The starting design was an antibody Fv set against two helical turns and neighbouring strand and loop residues of Cas2, a CRISPR-associated endoribonuclease from Thermoprotei, with further contacts along the same helix. All structures and outcomes here are computed predictions, not measurements, and real binding may differ.

Target: MVKIIVVFDVLEEYREVRDELRRYLKDRGGFFRQYSVYEVDLPEREVSSFLRGIHRIIRKGAGRVEVLFPCSRCYSGIVEFDTYDSFSESVL

Starting design: VH: QVQLQETGGGLVQPGGSMKISCVTSGFNFGISLISWVRQSPGKGLEWVAEIRNYGSVTTTYYAPSVKGRFTVSRDDSQNMVYLQMNNLRAEDTGIYYCAQINLFLWAFDYWGQGTTVTVSS VL: DIVLTQTPLTLPVSPGQRATISCRASQSLNEEQAEYFNWYQQKPGQPPKLLVHAVSTLASGVPARFSGSGSGTDFTLTIHPVEPEDFATYYCQQLGSDSSTFGGGTKLEIK

Predicted starting complex, target first:
């Protein structure tokens, strides 16, 4: 399994392309990390097709996609500050 | 800026072994898709093997004609890709190219000059 | 496994004429597979050079006299007009998800 982090930004006039990219990531088991950031775990043989699909989608609009392949040490070293629990009744 | 250079070709007897090398520069070696493609007078271009790197994960693929006999590998510290060829046959004779898949084009846009492997009977 | 069959094997043309090179896939390529269909030019003593990627998109520095087209099983490289520097061997390719396949080549020769 290859761990993949996808970070994207698409110009508002191309929001349908952004929505298509988000659906594409979710259809492949993409996990929402935060706004415009998804985590995907894929078998190695599927990574080439995954990258081709991202490219096919993003080129229909104006934006940027960065795809990261963190090693286990780098991934385990992610520091997270999460305050949603402090505001869960008032934010949602 | 992308450069690839093959070395290590030569003459080898049938059933013998040989290791050829591809020195790479000018691209992110840690996120790379590099193939070995060979060429013979009778068959033209033939894809042989590929090594893919996605960060710390490495995956290899082989053509049916070489699977079990050839092994592709890499050395990150030297920016080198290798092809270990075992149990060589006359039909393995040819010019061996290393080539990089460009992720914007999804095509081989950079090729080495090739190294010649001759399996003489 | 996809097999690519190029025709003709040898294509004699005169400079200024149109050259048409065909590549047929052994099975129909869907839209995704076709986007990874490429053409290469090779001159003697040189490695292949990318001419066309994604069926019809010219690589950087390739003259407009080259064009690619096709879908399904049938793909075509067209050179019009043929120039003296275009006499070379041309290969089609399909870049698969875990492999790659080349056509057998078409040698463009002066008539």
């Amino acid at each position: 399994m290859v761990k993949i982090i996808v970070v994207f930004d698409v110009l508002e006039e191309y929001r349908e392309v952004r929505d298509e990219l988000r659906r594409y990531l979710k259809d492949r088991g993409g996990f929402f990390r935060q706004y415009s950031v998804y985590e995907v775990d894929l078998p190695e043989r599927e990574v080439s097709s995954f990258l081709r699909g991202i490219h096919r989608i993003i080129r229909k609009g104006a934006g940027r996609v960065e795809v990261l392949f963190p090693c286990s040490r780098c991934y385990s070293g992610i520091v997270e500050f999460d305050t949603y629990d402090s505001f869960s009744e008032s934010v949602l | 800026q992308v450069q690839l250079q093959e070395t290590g070709g030569g003459l080898v007897q049938p059933g013998g072994s040989m290791k050829i090398s591809c020195v790479t520069s000018g691209f992110n070696f840690g996120i790379s898709l590099i193939s070995w493609v060979r060429q013979s007078p009778g068959k033209g271009l033939e894809w042989v093997a590929e090594i893919r790197n996605y960060g710390s994960v490495t995956t290899t693929y082989y053509a049916p004609s070489v699977k079990g006999r050839f092994t592709v590998s890499r050395d990150d510290s030297q920016n080198m890709v290798y092809l270990q060829m075992n149990n060589l046959r006359a039909e393995d004779t040819g010019i061996y190219y290393c080539a990089q898949i460009n992720l914007f084009l999804w095509a081989f846009d950079y090729w080495g000059q090739g190294t010649t492997v001759t399996v003489s009977s | 496994d996809i097999v690519l069959t190029q025709t003709p094997l040898t294509l004699p043309v005169s400079p200024g004429q149109r050259a048409t090179i065909s590549c047929r896939a052994s099975q129909s390529l869907n839209e995704e597979q076709a986007e990874y269909f490429n053409w290469y030019q090779q001159k003697p003593g040189q490695p292949p050079k990318l001419l066309v990627h994604a069926v019809s998109t010219l690589a950087s520095g390739v003259p407009a006299r080259f064009s690619g087209s096709g879908s399904g099983t049938d793909f075509t490289l067209t050179i019009h007009p043929v120039e003296p520097e275009d006499f070379a061997t041309y290969y089609c390719q399909q870049l698969g998800s875990d492999s790659s396949t080349f056509g057998g080549g078409t040698k463009l020769e002066i008539k």

Numbering is sequential along each chain, and binder residues are marked VH or VL. VH Ile31 lay against target Phe69, while VH Tyr54, Ser56, Val57 and Thr59 in CDR-H2 covered target Val2, Glu44, Val47, Phe69 and Cys71. Framework VH Tyr61 met target Arg45. VH Trp106, VL Tyr36 and the backbone of VL Leu95 gathered around target Arg52, and VL Glu35 formed salt bridges with target Arg56 and Arg59.

## VH W106L

VH Trp106 in CDR-H3 rested on target Leu51 and Arg52. With W106L, predicted binding was about the same, and the starting design remained the current lead. The leucine touched target Ser48 and Arg52, while VH Leu103 took over target Leu51, which may have compensated for the lost ring.

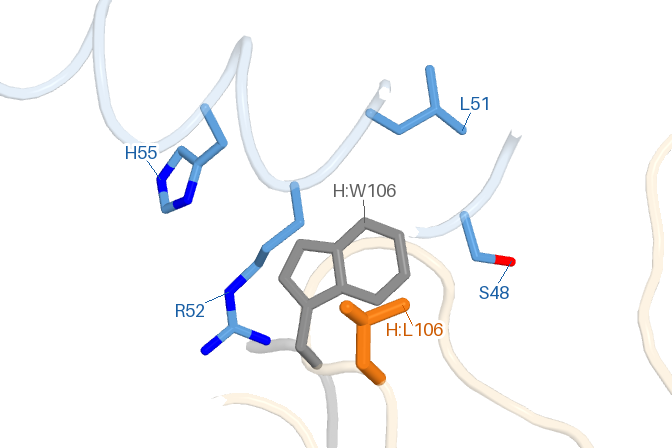
VH W106L, old side chain gray and new orange, with target Ser48, Leu51, Arg52 and His55 in blue. Only one of the repeated predictions is pictured each time, with dashes for its possible hydrogen bonds; the text goes by what most predictions agree on, which may be fewer bonds.

## VH F104I

VH Phe104, also in CDR-H3, only grazed target His55. The F104I variant was predicted to bind better and became the current lead. Isoleucine merely brushed target Arg52 and His55, but VH Tyr54 gained contact with target Val2, and VL Glu35 a salt bridge to target Arg52. The benefit may therefore have been indirect.

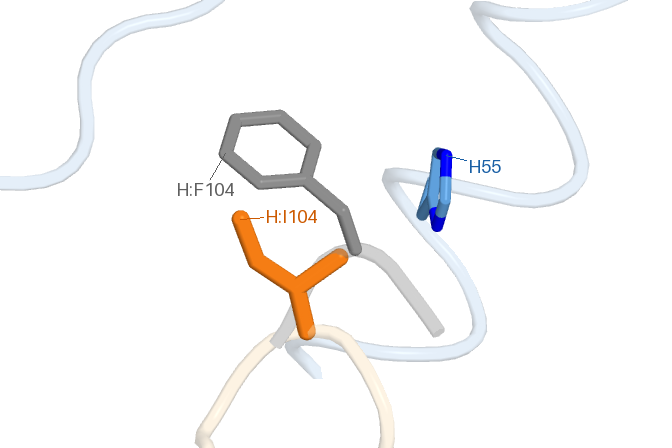
VH F104I beside target His55.

## VL Y36N

In CDR-L1, VL Tyr36 leaned on target Arg52 and hydrogen-bonded to the backbone of target Ser48. Y36N made little difference in silico and was not kept. Asparagine hydrogen-bonded to target Arg52, but VH Leu105 and VL Glu35 each lost a contact with that arginine, suggesting an even trade.

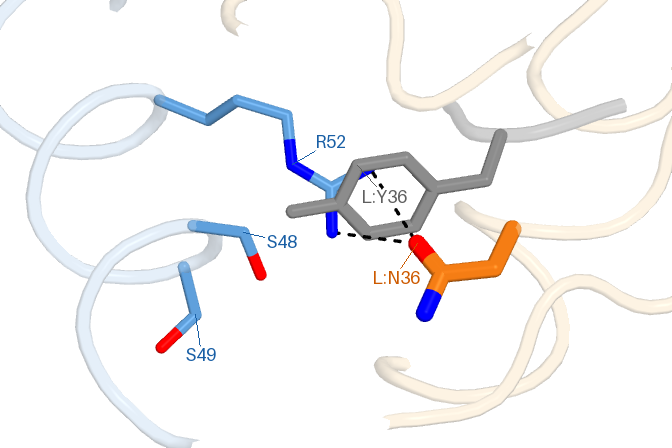
VL Y36N with target Ser48, Ser49 and Arg52.

## VH Y54L

VH Tyr54 spanned target Val2, Glu44, Val47 and Phe69, where strand, helix and loop meet. Y54L was predicted to bind far worse and was dropped. The variant could not be placed reliably on the target, so its contacts were unknown. Leucine probably lacked the reach and flat surface to cover this largely hydrophobic patch.

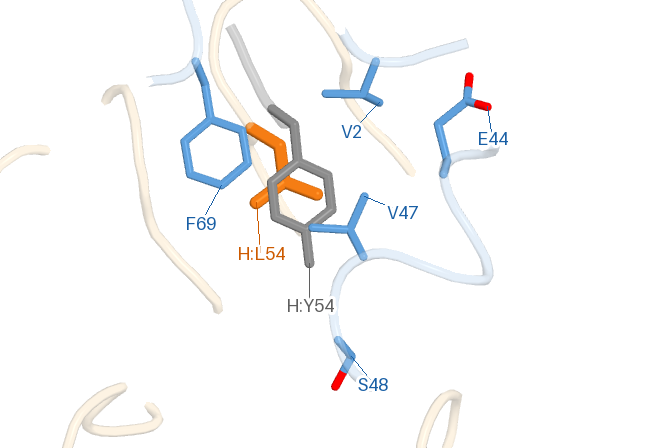
VH Y54L with target Val2, Glu44, Val47, Ser48 and Phe69.

## VL S97E

VL Ser97 in CDR-L3 had only a glancing contact with target Arg45. S97E underperformed the current lead in silico. Glutamate skimmed target Arg45 and Ser49 without forming a salt bridge. Contacts elsewhere were both gained and lost, and the cost may have lain in the broken salt bridge between VH Arg52 and target Glu44.

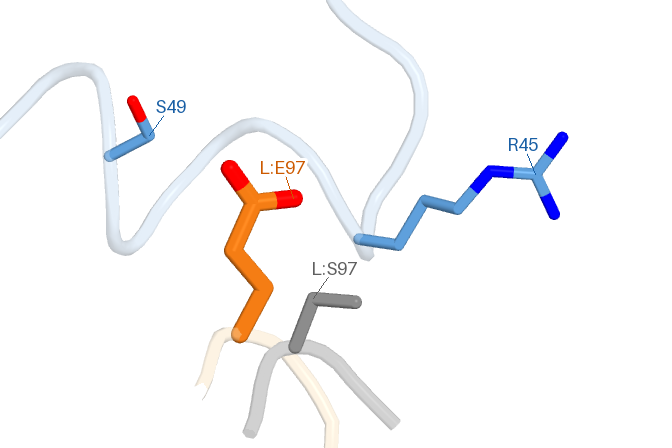
VL S97E near target Arg45 and Ser49.

## VL Y36R

Y36R put a positive charge in place of the VL tyrosine touching target Ser48 and Arg52. Predicted binding worsened, and the change was discarded. Arginine hydrogen-bonded to target Ser48, but losses included the VL Glu35 salt bridge to target Arg56 and VH Trp106 packing against target Leu51. Another cation probably suited this arginine-rich helix poorly.

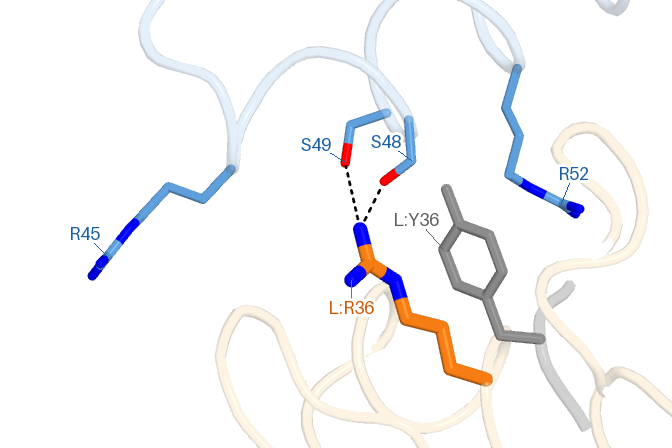
VL Y36R with target Arg45, Ser48, Ser49 and Arg52.

## VH S56D

VH Ser56 in CDR-H2 sat against target Cys71. The S56D variant outperformed the current lead in silico and replaced it. Aspartate kept that contact and added hydrogen bonds to both the backbone and side chain of target Ser72. Its carboxylate, with two accepting oxygens, likely anchored this edge of the interface.

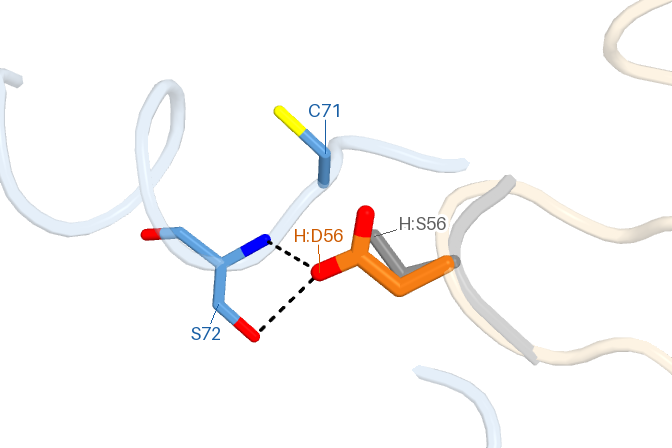
VH S56D beside target Cys71 and Ser72.

## VL S97D

S97D placed the shorter acid at VL Ser97, which still just reached target Arg45. The variant was predicted to bind about as well as the current lead and was set aside. Aspartate only grazed target Ser48, so a nearby arginine again yielded no salt bridge.

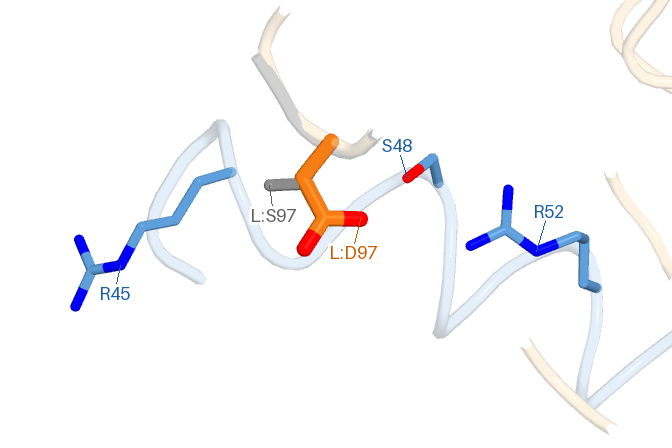
VL S97D near target Arg45, Ser48 and Arg52.

## VH L105D

VH Leu105 in CDR-H3 hydrogen-bonded to target Arg52 through its own backbone. L105D left predicted binding essentially unchanged, and leucine stayed. Aspartate made the same bond and nothing more, consistent with a contact that depended little on the side chain.

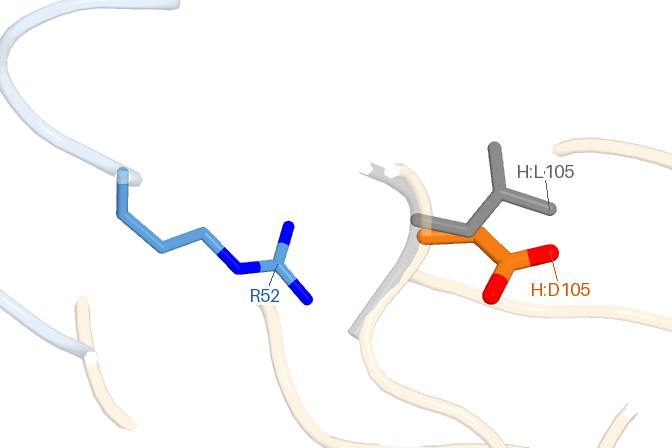
VH L105D beside target Arg52.

## VH D56T

D56T replaced the VH aspartate that touched target Cys71 and bonded to target Ser72. It underperformed in silico, so aspartate was retained. Threonine preserved the packing but lost the hydrogen bonds, supporting the inference that they explained the advantage of aspartate.

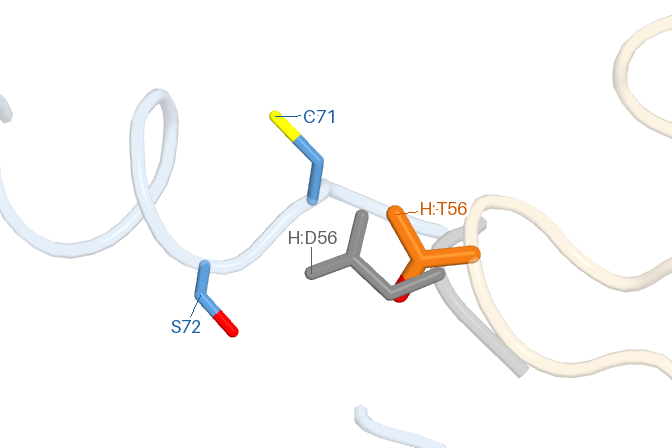
VH D56T beside target Cys71 and Ser72.

## VL Y36T

In the current lead, VL Tyr36 lay on target Arg52 and now hydrogen-bonded to the backbone of target Ser49. Y36T was predicted to bind better and was carried forward. Threonine kept only the packing, and VL Glu35 lost a backbone hydrogen bond to target Arg52. The contacts did not explain the gain.

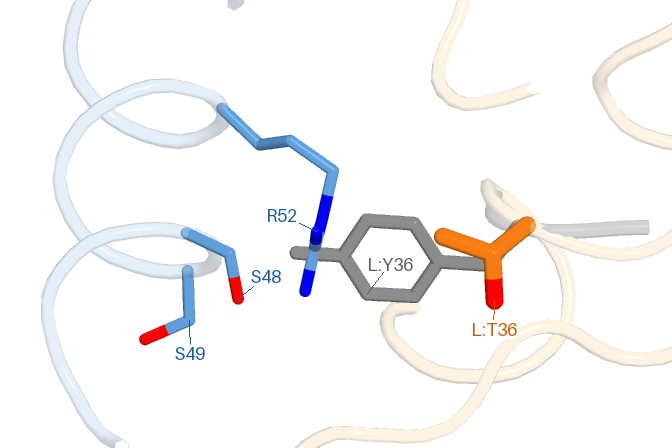
VL Y36T with target Ser48, Ser49 and Arg52.

## VL S97P

S97P introduced a rigid ring where VL Ser97 brushed target Arg45. In silico the variant was level with the current lead, and it was not adopted. Proline made the same marginal contact, so the loop apparently tolerated the constraint without profiting from it.

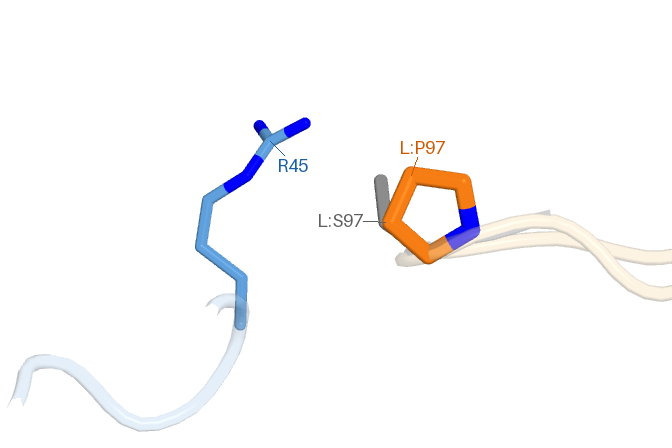
VL S97P near target Arg45.

## VH R52E

VH Arg52 in CDR-H2 formed a salt bridge with target Glu44. Reversing its charge with R52E gave worse predicted binding, and arginine stayed. Glutamate found no stable partner, and VH Tyr54 and Tyr61 also lost their hold on target Glu44, although VH Val57 gained contact there. Repulsion between the acids probably unsettled the cluster.

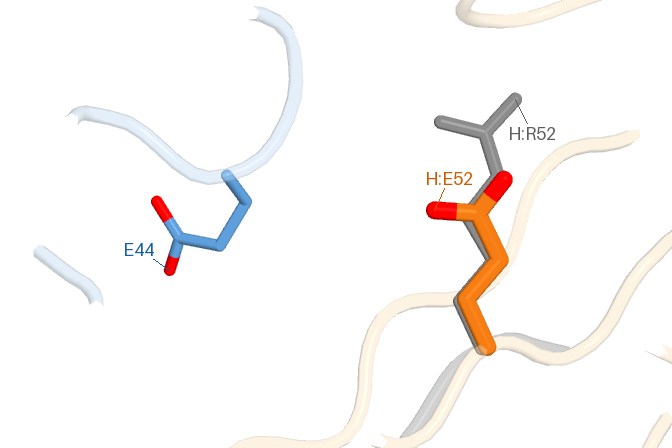
VH R52E with target Glu44.

## VL S97M

S97M put a long, nonpolar side chain at VL Ser97, on the fringe of target Arg45. No clear change in binding was predicted, and serine was kept. Methionine did pack against that arginine, and VL Glu32 gained a salt bridge to target Arg52, but these contacts apparently added little.

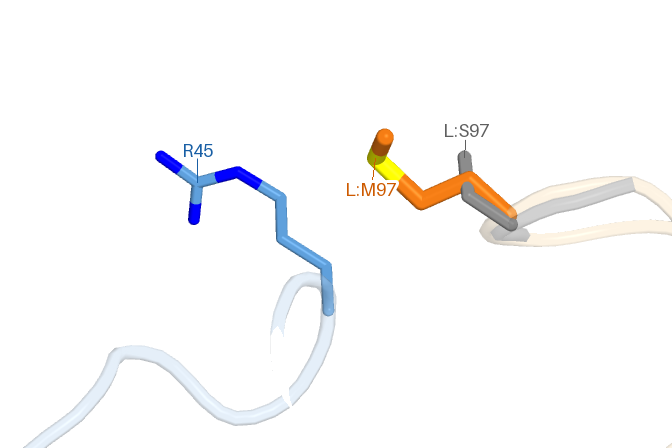
VL S97M near target Arg45.

## VH G55P

VH Gly55 in CDR-H2 scarcely reached target Phe69. G55P roughly matched the current lead in silico and was not taken up. Proline lay against target Phe69, Pro70 and Cys71, and VH Arg52 gained packing with target Glu44. Nonpolar contact with this loop seemed insufficient to help.

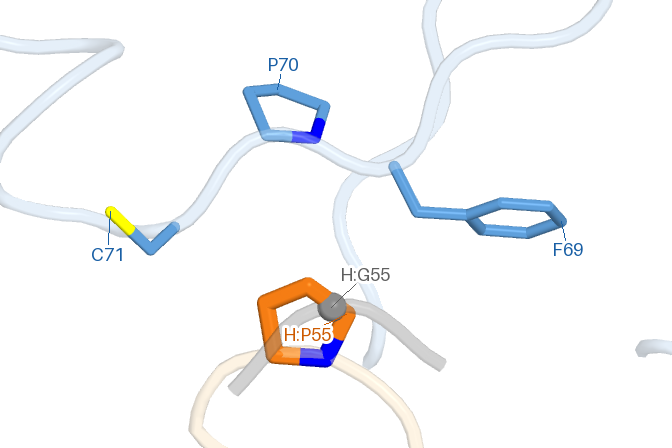
VH G55P with target Phe69, Pro70 and Cys71.

## VH G55L

G55L added a bulky side chain to the same VH glycine at the edge of target Phe69. This variant was predicted to bind worse and was dropped. Leucine only skimmed target Phe69, Pro70 and Cys71, perhaps because it was too large to settle against the loop.

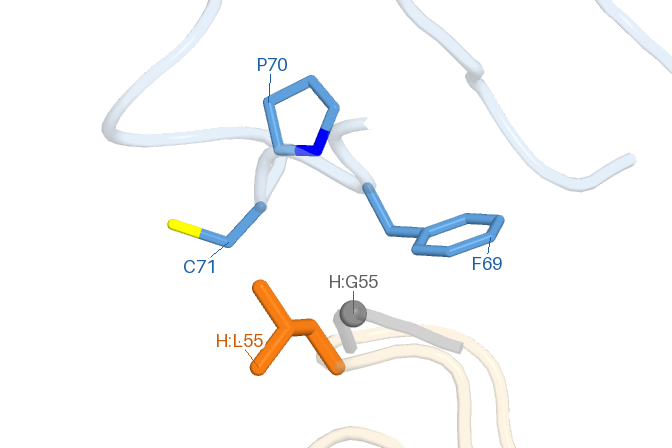
VH G55L with target Phe69, Pro70 and Cys71.

## VH G55S

G55S gave VH Gly55, still in light contact with target Phe69, a small polar side chain. It outperformed in silico and became the current lead. Serine hydrogen-bonded to the backbone of target Phe69 and nestled against target Cys71, while VL Glu35 gained packing with target Arg52. VH Arg52 also packed against target Glu44, but it had done so with proline and leucine too, making the hydrogen bond the likelier cause.

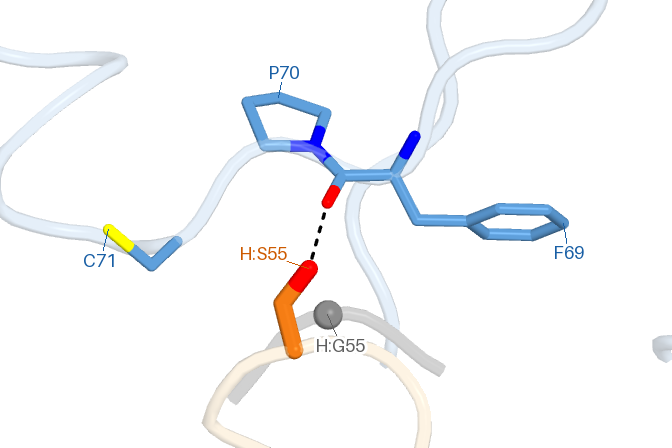
VH G55S with target Phe69, Pro70 and Cys71.

## VH L103F

VH Leu103 in CDR-H3 had no persistent contact with the target. Predicted binding held steady with L103F, which was not kept. Phenylalanine reached target Leu51, but VL Glu35 lost its packing against target Arg52, possibly cancelling the gain.

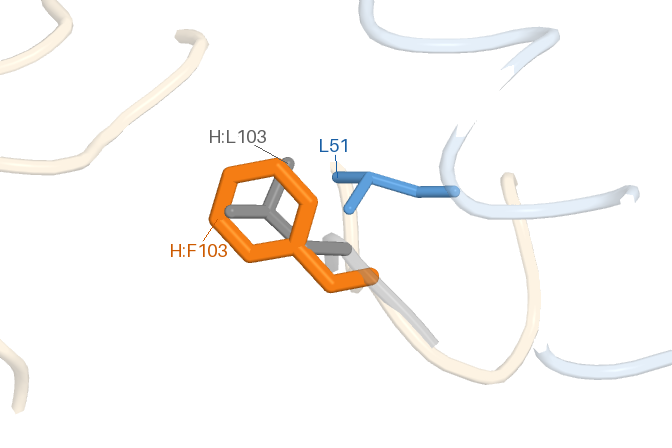
VH L103F beside target Leu51.

## The final design and what the predictions favor

The best design carried VH F104I+G55S+S56D and VL Y36T. It was predicted to bind far better than the starting design, with a confidently modelled interface.

Final design: VH: QVQLQETGGGLVQPGGSMKISCVTSGFNFGISLISWVRQSPGKGLEWVAEIRNYSDVTTTYYAPSVKGRFTVSRDDSQNMVYLQMNNLRAEDTGIYYCAQINLILWAFDYWGQGTTVTVSS VL: DIVLTQTPLTLPVSPGQRATISCRASQSLNEEQAETFNWYQQKPGQPPKLLVHAVSTLASGVPARFSGSGSGTDFTLTIHPVEPEDFATYYCQQLGSDSSTFGGGTKLEIK

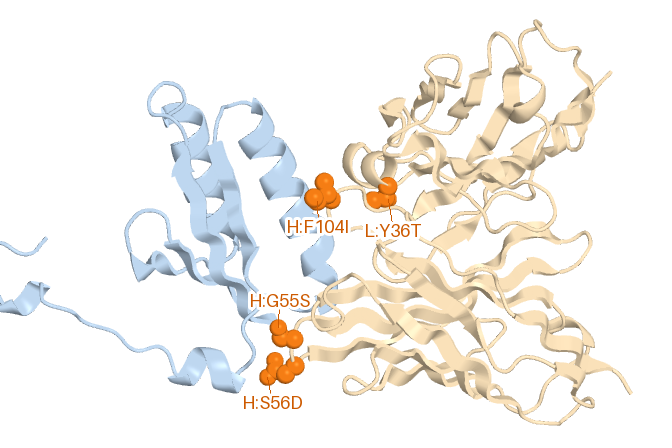
The final complex, with the target pale blue, the binder pale orange and side chains that differ from the start as orange spheres.

The predictions favored an interface anchored by CDR-H2: an aromatic VH Tyr54 over target Val2, Val47 and Phe69, a small hydrogen-bonding VH Ser55 at the backbone of target Phe69, and the VH Asp56 carboxylate at target Ser72. Target Glu44 was best served by a positive VH Arg52, supported by VH Tyr61.

Along the basic face of the helix, VH Trp106 and VL Thr36 packed against target Arg52, VL Glu35 paired with target Arg52 and Arg56, and VL Asp98 with target Arg45. Threonine was the preferred residue tried at VL 36, isoleucine beat phenylalanine at VH 104, and leucine was tolerated at VH 106. Changes at VH 103, VH 105 and VL 97 brought no predicted gain. The predictions argued against leucine at VH 54 or 55, threonine at VH 56, glutamate at VH 52 or VL 97, and arginine at VL 36.